Nanobody variants against a DUF5678 domain-containing protein

The site on this DUF5678 domain-containing protein from Acidobacteriota poses a mixed chemical problem. Aromatic and aliphatic side chains lie among acids and bases, so a binder has to cover nonpolar surface without stranding charges away from water. Our binder is a 118-residue nanobody. None of its variants has been made or tested; structures and outcomes alike are computed.

Target sequence: MQTNLEQVTKIIRTLPLEDFNKVREVLDEEEQECKRIETDKKIGLEQRIEKFKKAEKWLSKNREKYMNQWVCLEGARLVAHGTDALEVHRKAKEAGIEIPFMEHIIDESLPFGGW

Starting binder: EVQLVESGGGLVQPGGSLTLSCAASGSTYAFDKMAWYRQAPGKKRELVAGITLTGTTKYMDSVKGRFTISRDNAKNSVYLQMNSLRAEDTAVYYCAALSTAGGRTEYWGQGTLVTVSS

Computed backbone of the complex, before any changes:
Amino acid sequence: MQTNLEQVTKIIRTLPLEDFNKVREVLDEEEQECKRIETDKKIGLEQRIEKFKKAEKWLSKNREKYMNQWVCLEGARLVAHGTDALEVHRKAKEAGIEIPFMEHIIDESLPFGGW
Amino acid sequence: EVQLVESGGGLVQPGGSLTLSCAASGSTYAFDKMAWYRQAPGKKRELVAGITLTGTTKYMDSVKGRFTISRDNAKNSVYLQMNSLRAEDTAVYYCAALSTAGGRTEYWGQGTLVTVSS
């Protein structure tokens, strides 16, 4: 009986060269989702609300300083910031943050600012 | 494996009311921000209202005072109460879960049709 890994390996070995980067991107995305799901299972609702509230408080105090940037927070702690969301996310992963709180800081006087 | 299931759409006369519901299941980090979007025929999908895990809300200007978004964190559900409906509110309404986590941004339901017509 073939395992799922053996079946997937056989399929990968038949891929044309131009598809390898697409497959890699999908694998990376799915791996990150699995890690997020595992972390979610460990965190209760009350703890998530408290952590989110701390992030909201930090944002209310720091919007002007980081206007037009992405920030990554762990509760009230700033982990990374910058204009490139992918780089900010990468820095958060390097810091060991499994579920980063990512926010693009824009002018809240505009409709749906901060969304 | 986030799943969003909308309900509550239908046909209603101008001035009428509807309540849309969205039941969410799966990873709870995806529920930090929940939103309703809509798409009318021939138009771009637009954000109607959003609500955060702590209950902070935002609305597009044309629905302020008429629509109310709310959530029940224990049931993983979000609601859109639509009052004083107008013909221009006719659209397919979508529930969305907006992740604050990097790498993934949006999860979408299948949509529920709201028709406002005499």
């Amino acid at each position: 009986m073939q395992t799922n890994l053996e079946q997937v390996t056989k399929i990968i070995r038949t891929l044309p060269l131009e598809d390898f980067n697409k497959v890699r991107e999908v694998l990376d995305e799915e791996e990150q989702e699995c890690k997020r799901i595992e972390t979610d299972k460990k965190i209760g609702l009350e703890q998530r609300i408290e952590k989110f509230k701390k992030a909201e408080k930090w944002l209310s105090k720091n919007r002007e300083k980081y206007m037009n940037q992405w920030v990554c927070l762990e509760g009230a702690r700033l982990v990374a910031h910058g204009t490139d969301a992918l780089e900010v996310h990468r820095k958060a992963k390097e810091a060991g943050i499994e579920i980063p709180f990512m926010e693009h800081i824009i002018d809240e006087s505009l409709p749906f600012g901060g969304w | 494996e986030v799943q969003l299931v909308e309900s509550g759409g239908g046909l209603v006369q101008p001035g009428g009311s509807l309540t849309l519901s969205c039941a969410a299941s799966g990873s709870t980090y995806a529920f930090d921000k929940m939103a309703w979007y809509r798409q009318a025929p021939g138009k771009k999908r637009e954000l109607v209202a959003g609500i955060t895990l702590t209950g902070t809300t935002k609305y597009m200007d044309s629905v302020k005072g008429r629509f109310t978004i709310s959530r029940d964190n224990a049931k993983n559900s979000v609601y859109l109460q639509m009052n004083s409906l107008r013909a221009e509110d006719t659209a397919v309404y979508y529930c969305a879960a907006l992740s604050t986590a990097g790498g993934r941004t949006e999860y979408w339901g299948q949509g529920t049709l709201v028709t406002v017509s005499s």

Numbering runs sequentially along each chain, with no antibody scheme. Each trial is compared with the parent, the best design so far, and edits are carried forward only where stated.

1. Binding-wise, the p.Thr52Arg variant is predicted to be improved. In CDR2, the threonine touches target Phe52 and Trp115 and hydrogen-bonds to target Glu56. Arginine lies against that glutamate and reaches target Glu103 to form a salt bridge, so a long cation plausibly suits this acidic patch. The variant becomes the parent.

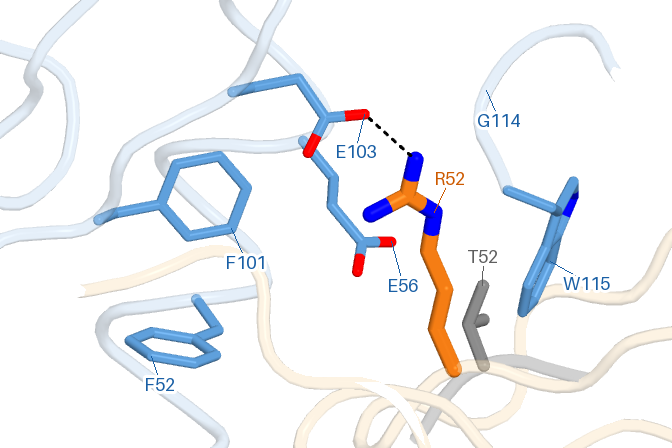
The p.Thr52Arg edit, old side chain gray and new orange, with target residues including Glu56, Glu103 and Trp115 in blue. Dashes in these pictures mark polar contacts in a single prediction; only those that persist from model to model count as bonds in the text.

2. According to the structural model, p.Thr54Ala decreases binding to the target. This CDR2 threonine rests on target Phe52, Lys53 and Glu56, hydrogen-bonding to the last. Alanine has no hydroxyl and only grazes them, which probably explains the cost in this parent.

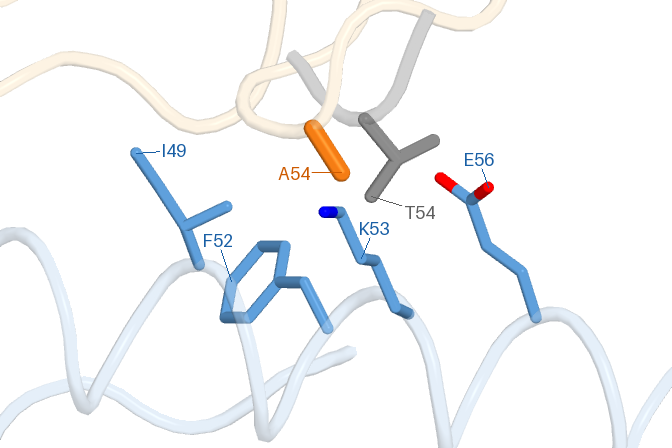
The p.Thr54Ala edit beside target Ile49, Phe52, Lys53 and Glu56.

3. With p.Arg52His, the binder is expected to bind less tightly. Histidine, shorter and mostly uncharged, loses the salt bridge to target Glu103 and scarcely reaches target Glu56. The pose also shifts, and binder Lys33 loses its hydrogen bond to the backbone of target Gly114.

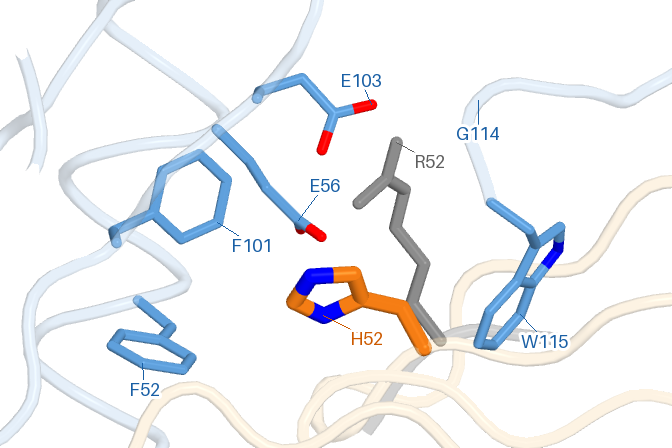
The p.Arg52His edit beside target Glu56, Glu103 and Trp115.

4. For p.Gly50Asp + p.Ile51Met + p.Leu98Ile, the computed verdict is destabilizing for binding. Neither new CDR2 residue makes a lasting target contact, while CDR3 position 98 stays against target Trp115. Binder Lys33 again loses its bond to the target backbone, but the contacts do not single out a responsible edit.

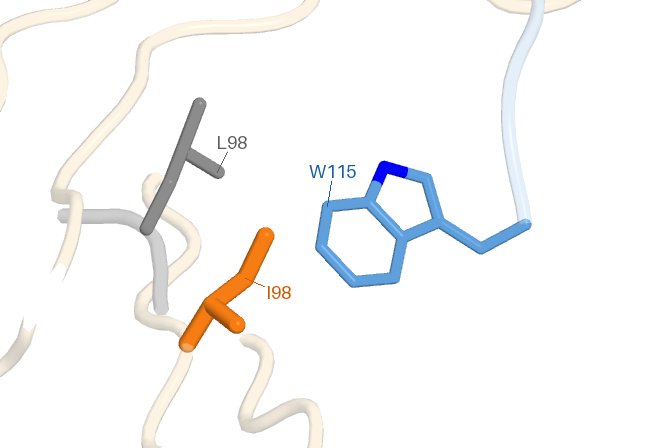
The p.Leu98Ile edit beside target Trp115.

5. In the prediction, p.Tyr29Glu + p.Asp32Tyr + p.Ala101Asp leaves the binder holding the target about as tightly. Within CDR1, the salt bridge to target Arg48 passes from position 32 to 29, and the new tyrosine meets target Phe52, Glu56 and Phe101. Binder position 101 remains peripheral, while binder Arg52 loses its salt bridge. Gains and losses may cancel, and the parent stays.

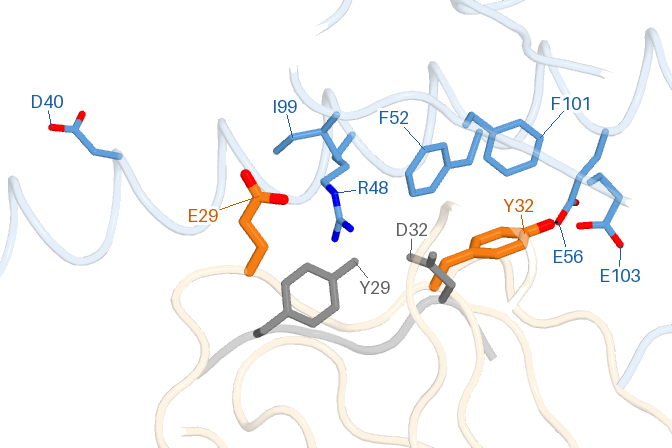
The p.Tyr29Glu + p.Asp32Tyr edits with target Arg48, Phe52, Glu56 and Phe101.

6. Binding of the p.Ser27Tyr + p.Arg52Tyr + p.Thr100Leu variant is predicted to be impaired. Binder position 27 loses its hydrogen bond to target Glu33, and position 52 trades its salt bridge with target Glu103 for a hydrogen bond. The leucine keeps contact with target Met102 and adds a backbone hydrogen bond to target His89. The polar losses may dominate, though no edit is isolated.

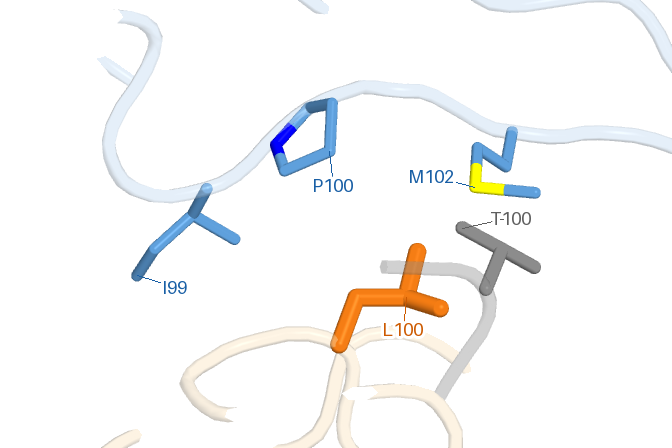
The p.Thr100Leu edit near target Ile99, Pro100 and Met102, with the old binder laid onto the new pose.

7. According to the model, p.Asp32Glu + p.Lys33Leu + p.Thr54Phe greatly decreases binding. The variant cannot be placed reliably, so its contacts are unknown. In the parent, Asp32 and Lys33 pair with target Arg48 and Glu103, and binder Thr54 bonds to target Glu56. Removing a charge and a hydroxyl while adding a bulky ring could disrupt this network.

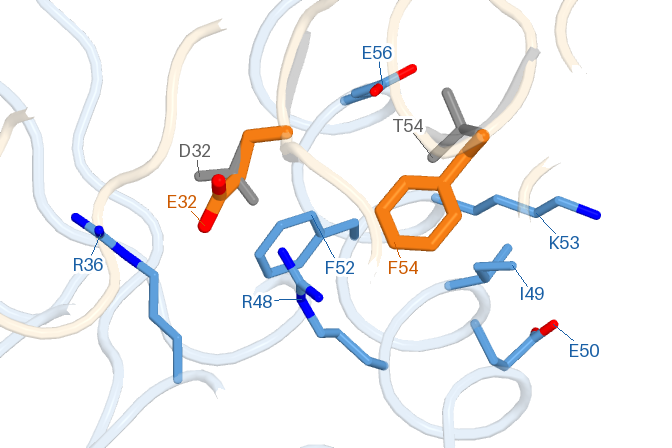
The p.Asp32Glu + p.Thr54Phe edits laid onto the parent's pose, near target Arg48, Phe52 and Glu56.

8. With p.Arg52Tyr + p.Leu53Gln + p.Lys58Tyr, the binder is expected to bind far less tightly. No dependable pose emerges. The parent's Leu53 sits against target Leu45, Arg48, Ile49 and Phe52, a largely nonpolar helix face that may suit glutamine poorly. The other edits remove cations that engage target Glu103 and the backbone of target Glu108 and Gly113.

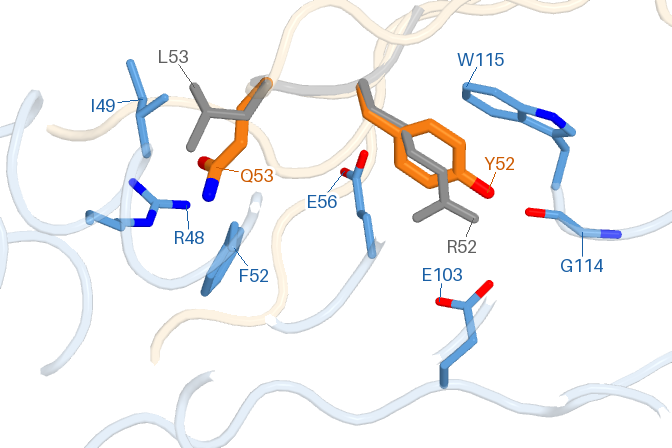
The p.Arg52Tyr + p.Leu53Gln edits laid onto the parent's pose, near target Ile49, Phe52 and Glu103.

9. The change p.Lys33Ser + p.Leu53Ile + p.Thr105Asn is modelled as destabilizing for binding. Serine still touches target Trp115 but loses the lysine's links to target Glu103 and Gly114. Isoleucine keeps most of the helix contact, and binder position 105 has no steady partner before or after. Losing the lysine is a plausible cause, though it is not tested alone.

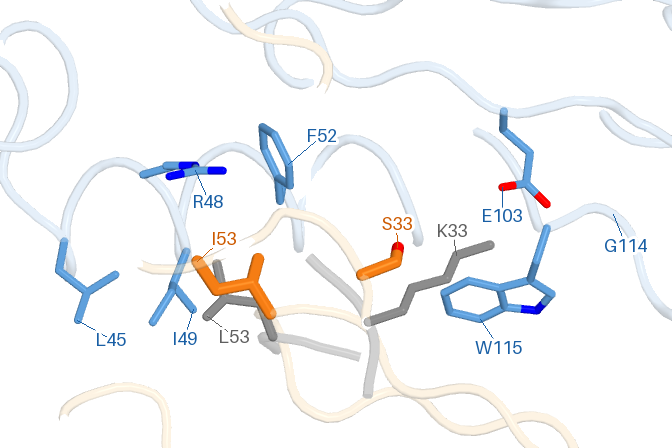
The p.Lys33Ser + p.Leu53Ile edits with target Ile49, Phe52, Glu103 and Trp115.

10. By prediction, p.Tyr29Ala + p.Ser99Asn + p.Thr105Ser leaves the binder holding the target more tightly. Alanine gives up the tyrosine's contacts with target Arg36, Ile37, Asp40 and Arg48, asparagine drops a hydrogen bond to target Arg36, and binder position 105 stays unengaged. Binder Lys33 moves its hydrogen bond from the backbone of target Gly114 to that of target Phe112, and also leans on that residue. The contacts do not readily explain the gain. All three edits enter the new parent.

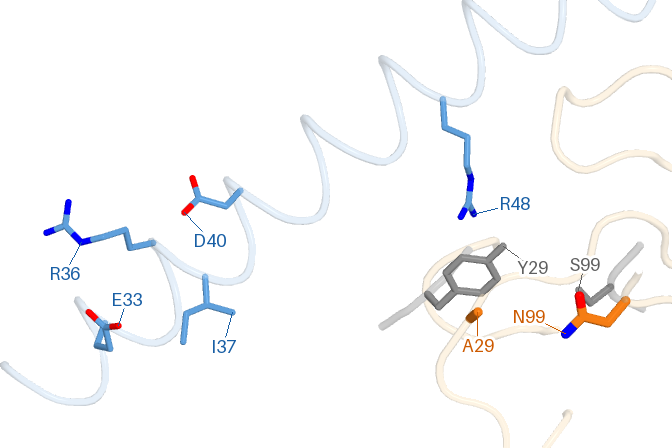
The p.Tyr29Ala + p.Ser99Asn edits with target Arg36, Ile37, Asp40 and Arg48.

11. Binding-wise, the p.Ala29Tyr + p.Asn99Ser + p.Thr100Leu variant is predicted to be severely impaired. Tyrosine regains target Arg48, and serine finds no steady partner. Leucine stays on target Met102 but lacks the threonine's hydrogen bond to that backbone and its contact with target Trp70. These modest changes leave the size of the drop unexplained.

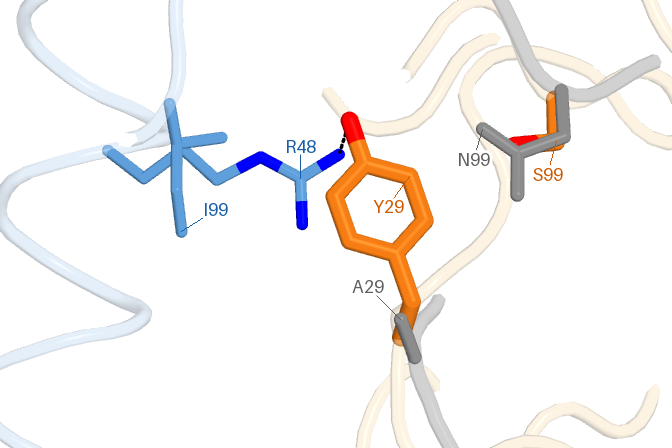
The p.Ala29Tyr + p.Asn99Ser edits with target Arg48 and Ile99.

12. According to the structural model, p.Arg52Thr + p.Thr54Ala + p.Thr100Leu increases binding. Removing the arginine sacrifices the bridge to target Glu103 but also takes a positive charge away from target Arg63, although binder Lys33 now lies near it. The restored threonine touches target Phe52 and Trp115 and hydrogen-bonds to target Glu56, perhaps replacing the bond that alanine cannot make, a loss that appears costly in trial 2. Leucine covers target Phe101 and Met102, pairing backbone to backbone with the latter. The credit belongs to the combination, which becomes the parent.

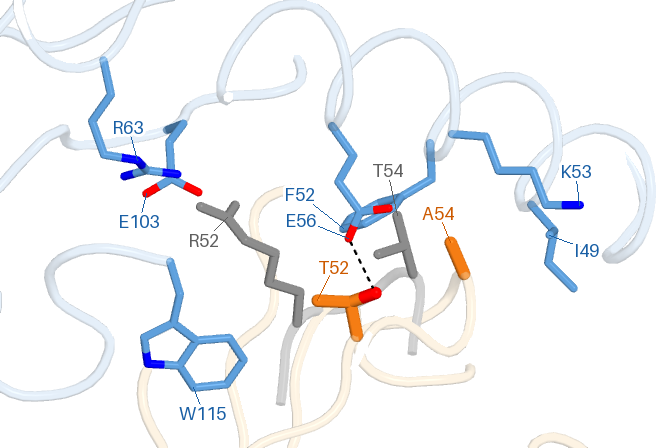
The p.Arg52Thr + p.Thr54Ala edits with target Phe52, Glu56, Arg63 and Glu103.

13. With p.Ala35Ile, the binder is expected to bind much less tightly. The alanine fits against target Phe112 and Trp115, whereas isoleucine keeps only the tryptophan. Binder Lys33 also loses its contact with target Phe112 and its bond to the backbone of target Trp115. The branched side chain probably leaves this target loop too little room.

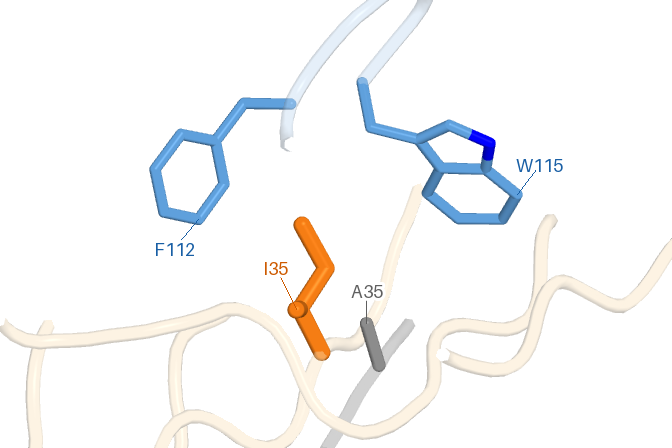
The p.Ala35Ile edit beside target Phe112 and Trp115.

14. For p.Gly102Asp, the computed verdict is strongly destabilizing for binding. This CDR3 glycine makes a backbone-to-backbone hydrogen bond with target Pro100. Aspartate holds no lasting contact, and binder Leu100 stops packing against target Met102. Glycine may permit a backbone shape or close approach that aspartate disfavors.

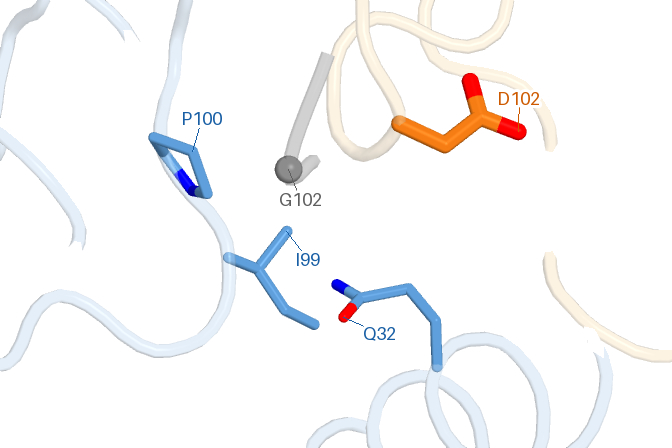
The p.Gly102Asp edit near target Gln32, Ile99 and Pro100.

15. In the model, p.Ser105Glu leaves the binder holding the target far less tightly. In this parent, the CDR3 serine hydrogen-bonds to target Arg36. Glutamate could in principle pair with that arginine, yet it makes no steady contact, and contacts shift elsewhere. Opposite charges need suitable geometry, though the lost bond may not explain so large an effect.

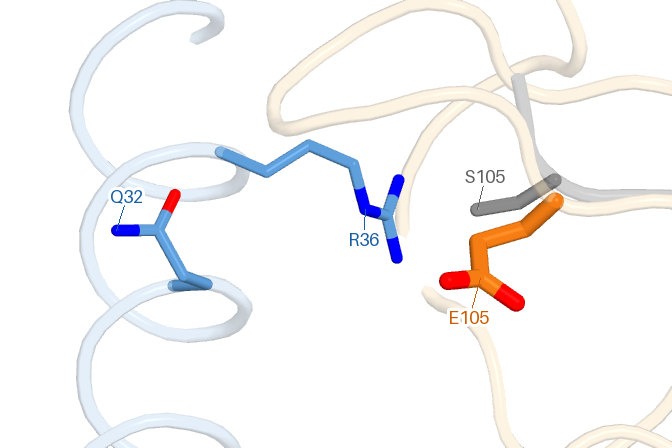
The p.Ser105Glu edit near target Gln32 and Arg36.

16. Binding of the p.Gly50Leu + p.Ala54Phe + p.Gly103Tyr variant is predicted to be severely impaired. Its placement is too uncertain to assign contacts. The parent's Gly50 brushes target Trp115, its Ala54 rests on target Phe52 and Lys53, and its Gly103 skims target Pro100 and Met102. Enlarging all three plausibly crowds the interface.

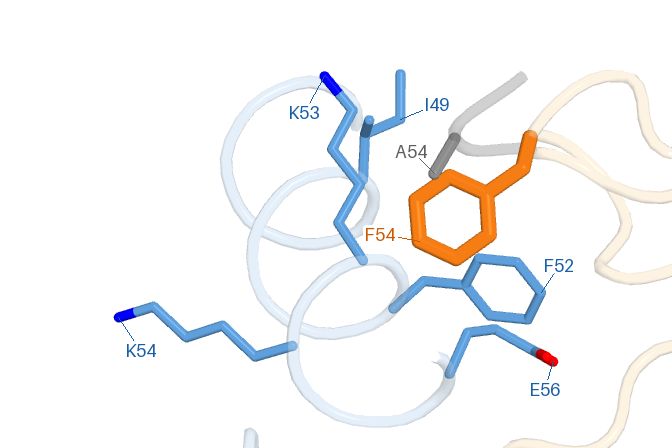
The p.Ala54Phe edit laid onto the parent's pose, near target Phe52, Lys53 and Glu56.

The best design overall comes from trial 12 and is predicted to bind far better than the start. It carries p.Tyr29Ala + p.Thr54Ala + p.Ser99Asn + p.Thr100Leu + p.Thr105Ser, with position 52 back at threonine.

Final binder: EVQLVESGGGLVQPGGSLTLSCAASGSTAAFDKMAWYRQAPGKKRELVAGITLAGTTKYMDSVKGRFTISRDNAKNSVYLQMNSLRAEDTAVYYCAALNLAGGRSEYWGQGTLVTVSS

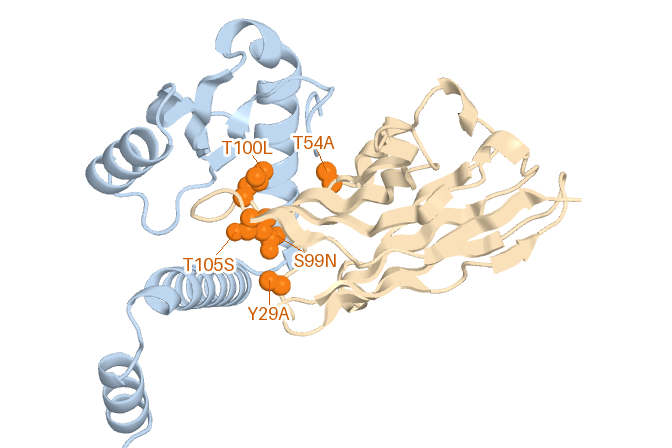
The final complex, target pale blue and binder pale orange, with side chains that differ from the start as orange spheres.

What does this target want? Along its helix, the predictions favor a nonpolar binder Leu53 against target Ile49 and Phe52, and a hydroxyl at binder position 52 or 54 for target Glu56. The favored design pairs its Asp32 with target Arg48 and its Lys33 with target Glu103, while its small Ala35 accommodates target Phe112 and Trp115. In CDR3, Leu100 and Gly102 bond to the backbone of target Met102 and Pro100, and binder Ser105 offers a small polar partner to target Arg36.

The predictions disfavor isoleucine at binder position 35, histidine at 52 and acids at 102 or 105. Combinations that put tyrosine at 52, put phenylalanine at 54 or replace Lys33 also fare poorly. Binder Ala54 and Leu100 appear in both favored and disfavored variants, so they should be judged together with the residues around them.